Client: The target is a bacterial 2Fe-2S ferredoxin-type domain-containing protein.

Target sequence: MNTHATESATAGSTLVAAPTIRYYAPGGVLFEIEGRIGDSVMETGVKNGVPGIVAECGGACSCATCHVYVDEASLELVGAPDDLEDDMLEGTASERLPNSRLSCQLRIQADFNGFTVHVAPEQI

Starting nanobody sequence: QVQLQESGGGLVQPGGSLRLSCAASGFTFSDSSMSWVRQAPGEGREWVSYITPEGSFKYYADSVKGRFTIARDNVKNTLYLLMDSLKSDDTAVYYCARVLVIRVTGGGTESESVWGQGTQVTVSS

The two are predicted to dock like this:
């Protein structure tokens, strides 16, 4: 049963837990981390010790060292990469796939509970 | 009671193939990410591969990429590792594992892991 939580304004803000973001790190460890709306997926992962995200440019989208694959179940929550990100994704160390994104460009939203990414095995 | 039971190991010649199986019980297999880990004689454990619950993502260590294939059958609650082009460096005990989960909350960090007993793979001429 596909249950979309159309926002119920009456109770949503007081009962909604922080979104949990899920990272599959290289080597198969899953990190489940409380996110903060407005932070990037990259920032949240790096701050909380997810290995494999290098993020040399700190999220300025001038390097390709925060490459992740967005899980199929999470793809509909994000749009396609813009032109700059699209160009940067051609330079990632790991193979670019249709679900490749730079995690610094993925902003955590209220509907991101369970949002799942797979950290690319090579970032440099 | 969570149980993981590996089988299918054995002695093979270099270049040979094996199919490992891991029967799972005591948890909802179809909701869990699963992995293969190996331990060569005198070495620490090395991650080989993982697969997501639906099987949509499969990930491999560089040392096995292109030669090994991870697969799962969620009807039979079974994880597989198809090993081709085996080399002597692949000699190890292979373990089936439920993916280690590390949960980071405002209150701290927790983790959990479940392992099988292992099956021996020996690649020798």
């Amino acid at each position: 049963m596909n249950t979309h939580a159309t926002e119920s304004a009456t109770a949503g803000s007081t009962l909604v837990a922080a979104p949990t973001i899920r990272y599959y790190a290289p080597g198969g460890v899953l990190f489940e981390i409380e996110g903060r709306i407005g932070d990037s997926v990259m920032e949240t992962g790096v701050k909380n010790g997810v290995p494999g995200i290098v993020a040399e440019c700190g999220g300025a989208c001038s390097c390709a060292t925060c490459h992740v694959y967005v899980d199929e179940a999470s793809l509909e929550l994000v749009g396609a990469p813009d032109d700059l990100e699209d160009d940067m994704l051609e330079g990632t160390a790991s193979e670019r796939l249709p679900n490749s994104r730079l995690s610094c460009q993925l902003r955590i939203q209220a509907d991101f509970n369970g949002f799942t990414v797979h950290v690319a095995p090579e970032q440099i | 009671q969570v149980q993981l039971q590996e089988s299918g190991g054995g002695l093979v010649q270099p270049g040979g193939s094996l199919r490992l199986s891991c029967a799972a019980s005591g948890f909802t297999f179809s909701d869990s990410s699963m992995s293969w880990v190996r331990q060569a004689p005198g070495e620490g454990r090395e991650w080989v591969s993982y697969i997501t619950p639906e099987g949509s993502f499969k990930y491999y260590a560089d040392s096995v990429k292109g030669r090994f294939t991870i697969a799962r059958d969620n009807v039979k609650n079974t994880l597989y590792l198809l090993m081709d082009s085996l080399k002597s460096d692949d000699t190890a005990v292979y373990y089936c594992a439920r993916v280690l989960v590390i949960r980071v909350t405002g209150g701290g960090t927790e983790s959990e892991s479940v392992w099988g007993q292992g099956t021996q793979v020996t690649v020798s001429s």

Consultant: All structures and binding effects here are computed estimates that only experiments could confirm.

Client: Numbering sequentially along each chain, the first nanobody variant is Y59D/G106Y. Y59 rests against target P121, and G106 grazes target E34. What happens?

Consultant: The pair gives a predicted gain and becomes the parent sequence. D59 has no stable contact, while Y106 forms a backbone hydrogen bond to target E34. That bond in the CDR3 loop may help, as may removing the tyrosine from CDR2, but this variant cannot separate the two.

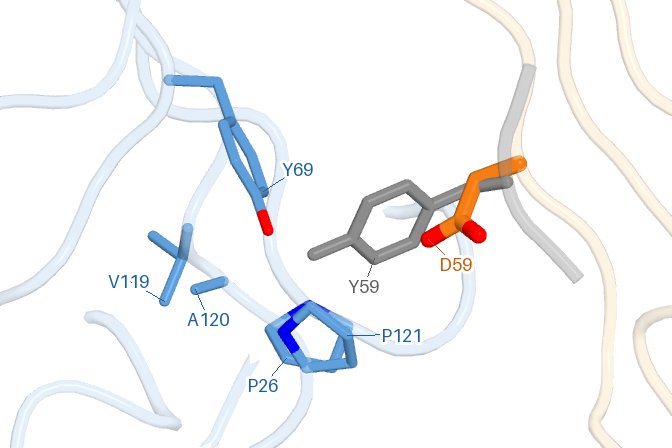
Y59D near target P26, Y69, V119, A120 and P121, with the old side chain gray, the new one orange and target residues blue. Throughout, dashed lines are the polar contacts of just the one model drawn; some don't hold up in repeat predictions, and the text doesn't count them.

Client: What about V99I? That CDR3 valine lies against target V29 and L30.

Consultant: It is predicted to bind far better, so I99 joins the parent sequence. Isoleucine keeps both contacts and also reaches target Y24 and G28, although binder R103 stops packing against target E32. The extra methyl group probably fills spare room and buries more nonpolar surface.

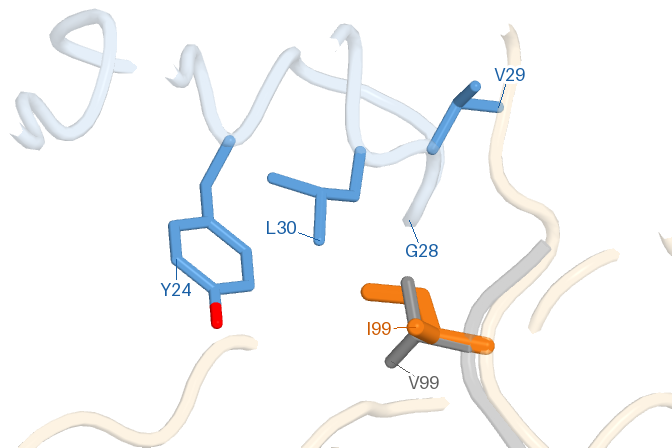
V99I beside target Y24, G28, V29 and L30.

Client: How does Y50D/F57N/I102W fare? In CDR2, Y50 touches target Y24 and G28 and hydrogen-bonds to target H118, which F57 also contacts. In CDR3, I102 sits against target V29 and F31 and pairs its backbone with L30 and E32.

Consultant: It brings a large predicted loss, and the parent sequence stays. No reliable bound arrangement emerges, so there are no new contacts to interpret. Trading two aromatic rings for small polar groups could remove packing, and tryptophan could crowd the target strand.

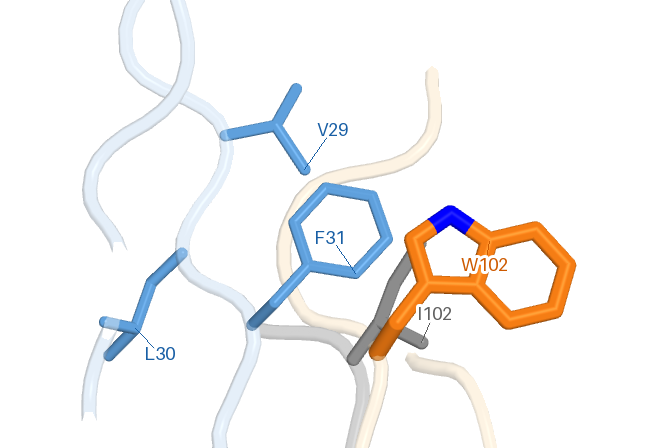
I102W with target V29, L30 and F31.

Client: And T52I/D59Y? Both are in CDR2, where T52 leans on target Y24 and D59 has no regular partner.

Consultant: This variant is predicted to bind much worse and is dropped. I52 touches target Y24 and H118, and the restored Y59 meets target P121 again. The contacts do not explain the loss, a reminder that touching more of the target need not help.

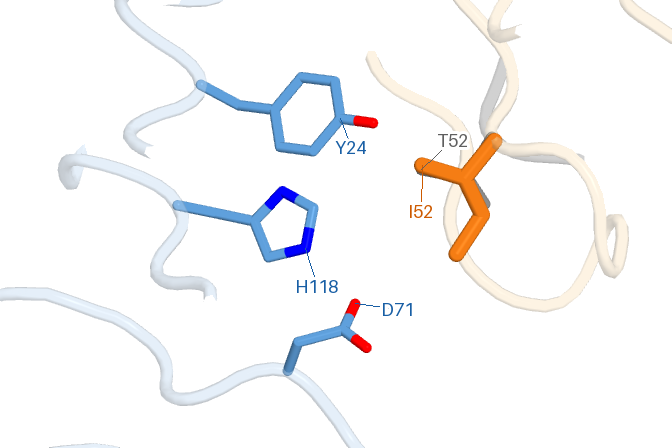
T52I near target Y24, D71 and H118.

Client: Next is I102W/V104A. I102 contacts target V29 and F31, while V104 touches target I33 and N48 and shares backbone hydrogen bonds with E32 and E34.

Consultant: The combination is predicted to be strongly deleterious, leaving the parent sequence unchanged. The nanobody cannot be placed on the target with any certainty. Tryptophan may be too bulky beside the paired backbones, and alanine may leave a gap by target I33, but neither effect is isolated.

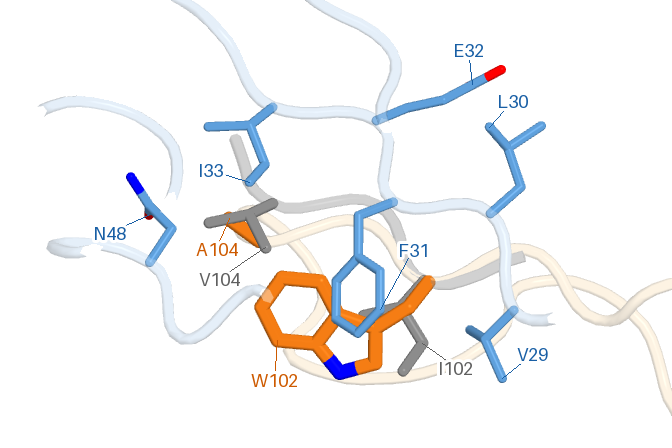
I102W/V104A along target V29, L30, F31, E32, I33 and N48.

Client: What does G55S/D59Y do? Neither CDR2 residue consistently touches the target in the parent sequence.

Consultant: It is predicted to diminish binding, so this variant is set aside. S55 makes no lasting contact, and Y59 only brushes target Y69, H118 and P121. These contacts offer no clear cause, though suspicion falls on D59Y, which is shared with T52I/D59Y.

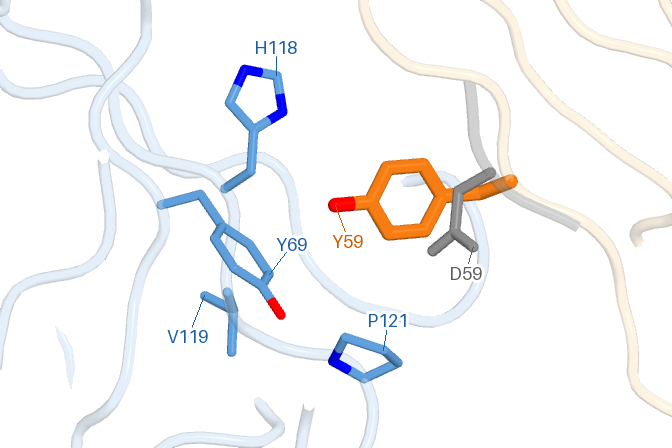
D59Y near target Y69, H118, V119 and P121.

Client: How about D59Y/G107T? Like D59, G107 in CDR3 has no persistent target contact.

Consultant: The predicted loss is large, and neither mutation is kept. T107 finds no steady partner, while Y59 skims target H118, V119 and P121. Every variant restoring this tyrosine has lost ground, which suggests that aspartate suits the position better, for a reason the contacts do not reveal.

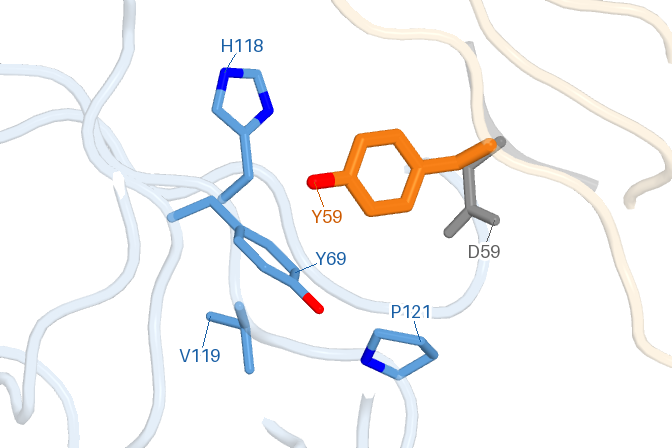
D59Y with target Y69, H118, V119 and P121.

Client: What happens with T52I alone, replacing the threonine that rests on target Y24?

Consultant: It is predicted to be roughly neutral, and the parent sequence retains T52. I52 simply takes over the contact with target Y24, so either branched side chain seems adequate. That points to D59Y, alone or in combination, as the source of the predicted loss in T52I/D59Y.

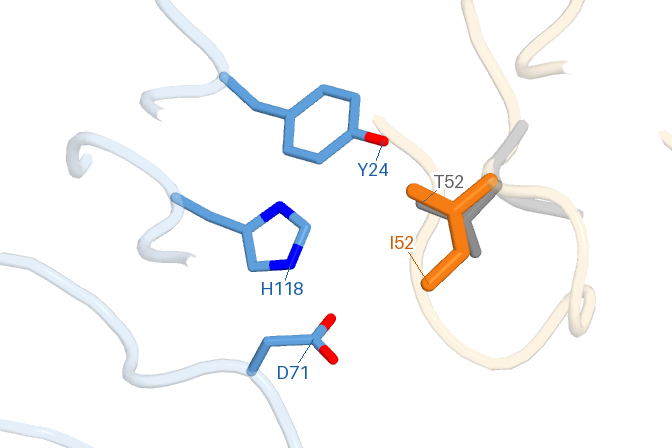
T52I beside target Y24, D71 and H118.

Client: Consider Y50K/F57W/Y106A. Y50 engages target Y24, G28 and H118, F57 lies against target H118, and Y106 has its backbone hydrogen bond to target E34.

Consultant: This variant is predicted to bind far worse and is not carried forward. The nanobody shifts, and neither K50 nor W57 holds a contact. Binder S33 loses its hydrogen bond to target Y24, and framework W47 leaves target G27 and G28. A106 keeps the bond to target E34, which evidently needs no tyrosine ring. The CDR2 mutations therefore look the likelier cause.

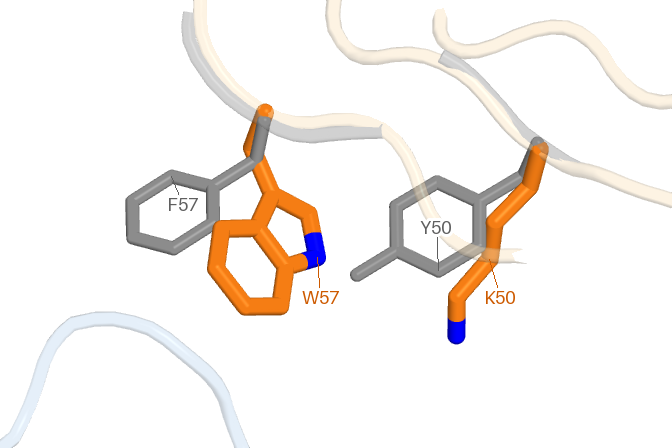
Y50K/F57W with the old binder overlaid on the new pose and no target residue near enough to draw.

Client: What about S33T/G55S/V101T? S33 in CDR1 touches and hydrogen-bonds to target Y24, G55 has no stable contact, and V101 in CDR3 lies against target L30 and E32.

Consultant: Together they are predicted to boost binding, and all three enter the parent sequence. T33 and T101 keep their predecessors' contacts, and S55 still has no partner, so no new interaction explains the gain. T33 adds a methyl group near the target's tyrosine ring, and T101 keeps valine's shape while offering a hydroxyl near a glutamate. Either might help, but no single mutation can take the credit.

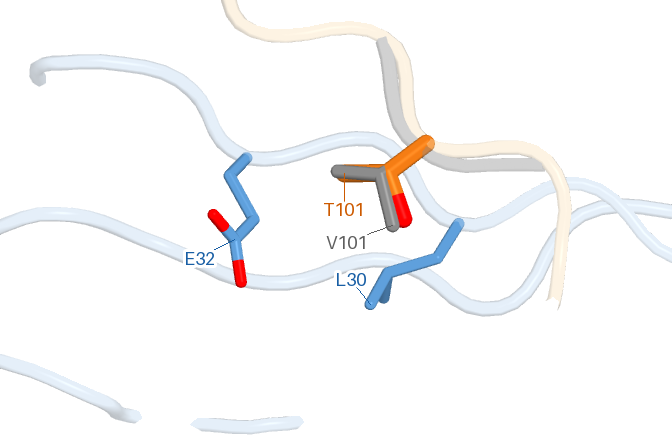
V101T beside target L30 and E32.

Client: And T33R/T101L/I102F? T33 bonds to target Y24, T101 touches target L30 and E32, and I102 rests on target V29 and F31.

Consultant: A large predicted loss follows, so the parent sequence stands. There is no trustworthy model of this complex. All three side chains grow, and crowding at any of these closely fitted positions could keep the partners apart.

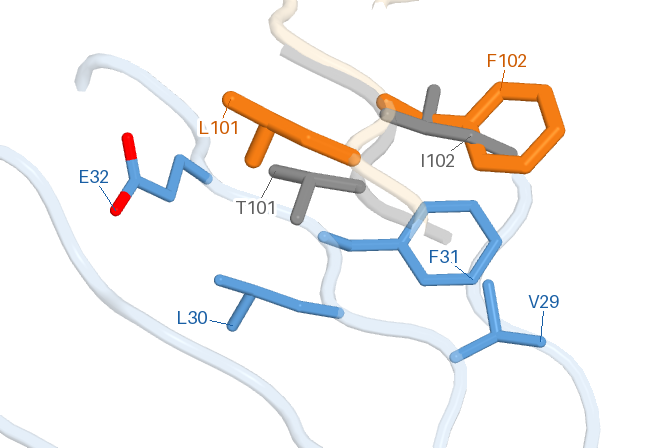
T101L/I102F along target V29, L30, F31 and E32.

Client: How does I102L do by itself? The isoleucine contacts target V29 and F31, with its backbone bonded to L30 and E32.

Consultant: It is predicted to bind worse, and I102 stays. Leucine preserves those contacts, but binder Y106 loses its backbone bond to target E34. Leucine is the same size yet branches farther from the backbone, so it may fit differently or support the extended strand less well.

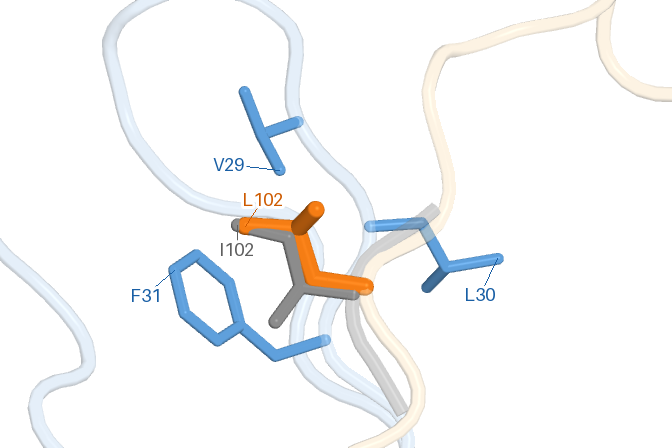
I102L against target V29, L30 and F31.

Client: What does I102P do to that same packing and backbone pairing?

Consultant: Proline is predicted to be strongly deleterious and is rejected. No dependable binding mode is found. Proline lacks the amide hydrogen that strand pairing uses and also constrains the backbone, so it probably disrupts the pairing with target L30 and E32.

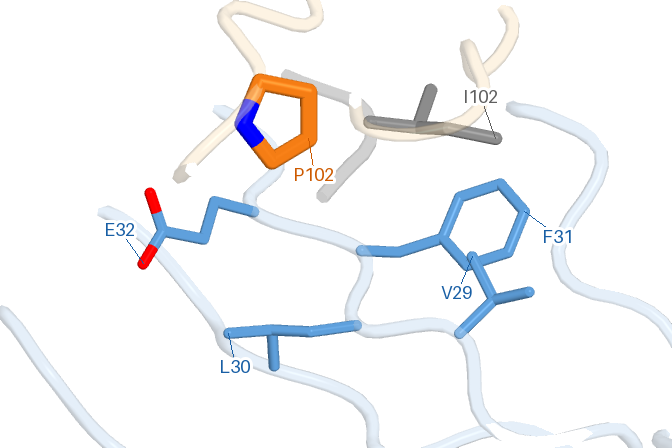
I102P overlaid on the earlier design's pose, with target V29, L30, F31 and E32.

Client: What about Y50A? In the current parent sequence, that tyrosine lies against target Y24 and G28.

Consultant: It is predicted to diminish binding sharply, so Y50 remains. A50 makes no stable contact, and the nanobody moves. Binder T33 leaves target Y24 for G27 and V29, while binder W47 loses target G27. The ring seems to hold this face of the nanobody in position, which also fits the predicted losses in variants carrying Y50D or Y50K.

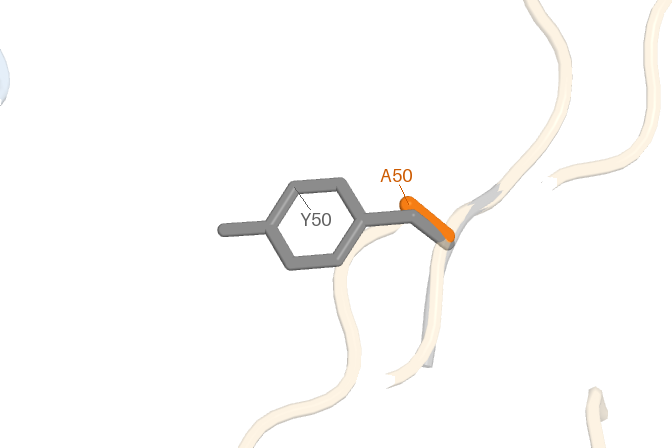
Y50A with the old binder superimposed on the new pose and no target residue close enough to show.

Client: And T101A? The threonine sits against target L30 and E32.

Consultant: That variant is predicted to bind much worse, and T101 is retained. A101 only grazes target L30 and no longer reaches E32, while binder T52 loses contact with target Y24. Alanine is probably too short to cover a surface that both valine and threonine reach.

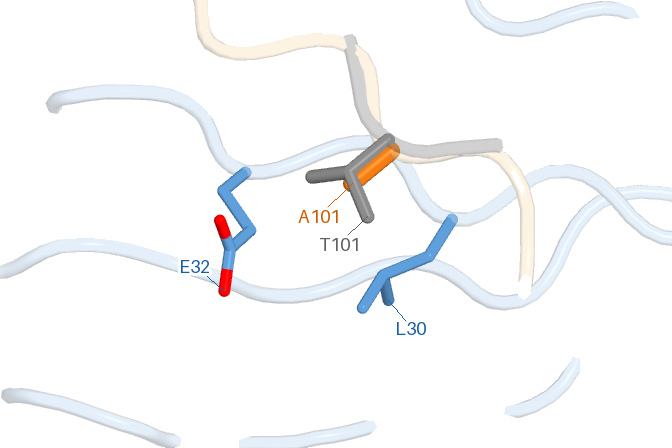
T101A near target L30 and E32.

Client: Which design is best overall?

Consultant: It is S33T/G55S/Y59D/V99I/V101T/G106Y, which is predicted to bind far better than the starting nanobody and has a confidently modelled interface.

Final sequence: QVQLQESGGGLVQPGGSLRLSCAASGFTFSDSTMSWVRQAPGEGREWVSYITPESSFKDYADSVKGRFTIARDNVKNTLYLLMDSLKSDDTAVYYCARILTIRVTYGGTESESVWGQGTQVTVSS

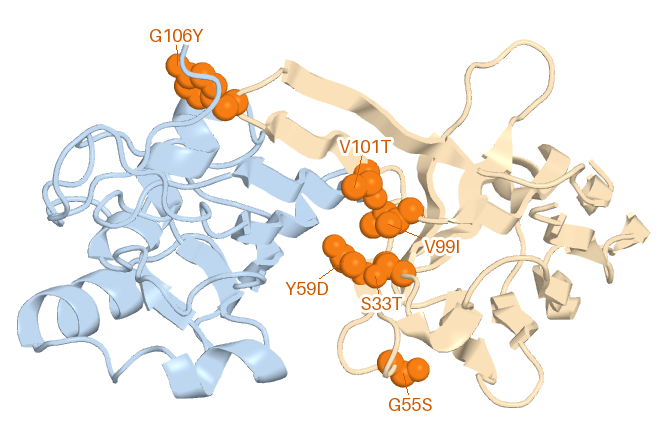
The final complex, with the target pale blue, the binder pale orange and side chains that differ from the start as orange spheres.

Client: What does this target want from a binder?

Consultant: The predictions favor a CDR3 that runs alongside the target strand, with binder L100, I102 and V104 pairing backbones with target L30, E32 and E34. Side chains that branch close to the backbone suit this stretch. Isoleucine at 99 gives the clearest predicted gain, position 101 needs more than alanine, and position 102 prefers isoleucine even to leucine. Binder R103 adds a salt bridge to target E32, and Y106 touches target H4 and bonds to E34.

Around target Y24, G27 and G28, the predictions favor keeping binder Y50, supported by T33, W47 and either threonine or isoleucine at 52, with F57 against target H118. They argue against tyrosine at binder position 59, small or charged residues at 50, and proline at 102. Aromatic residues at 102 also look risky, although they appear only alongside other mutations.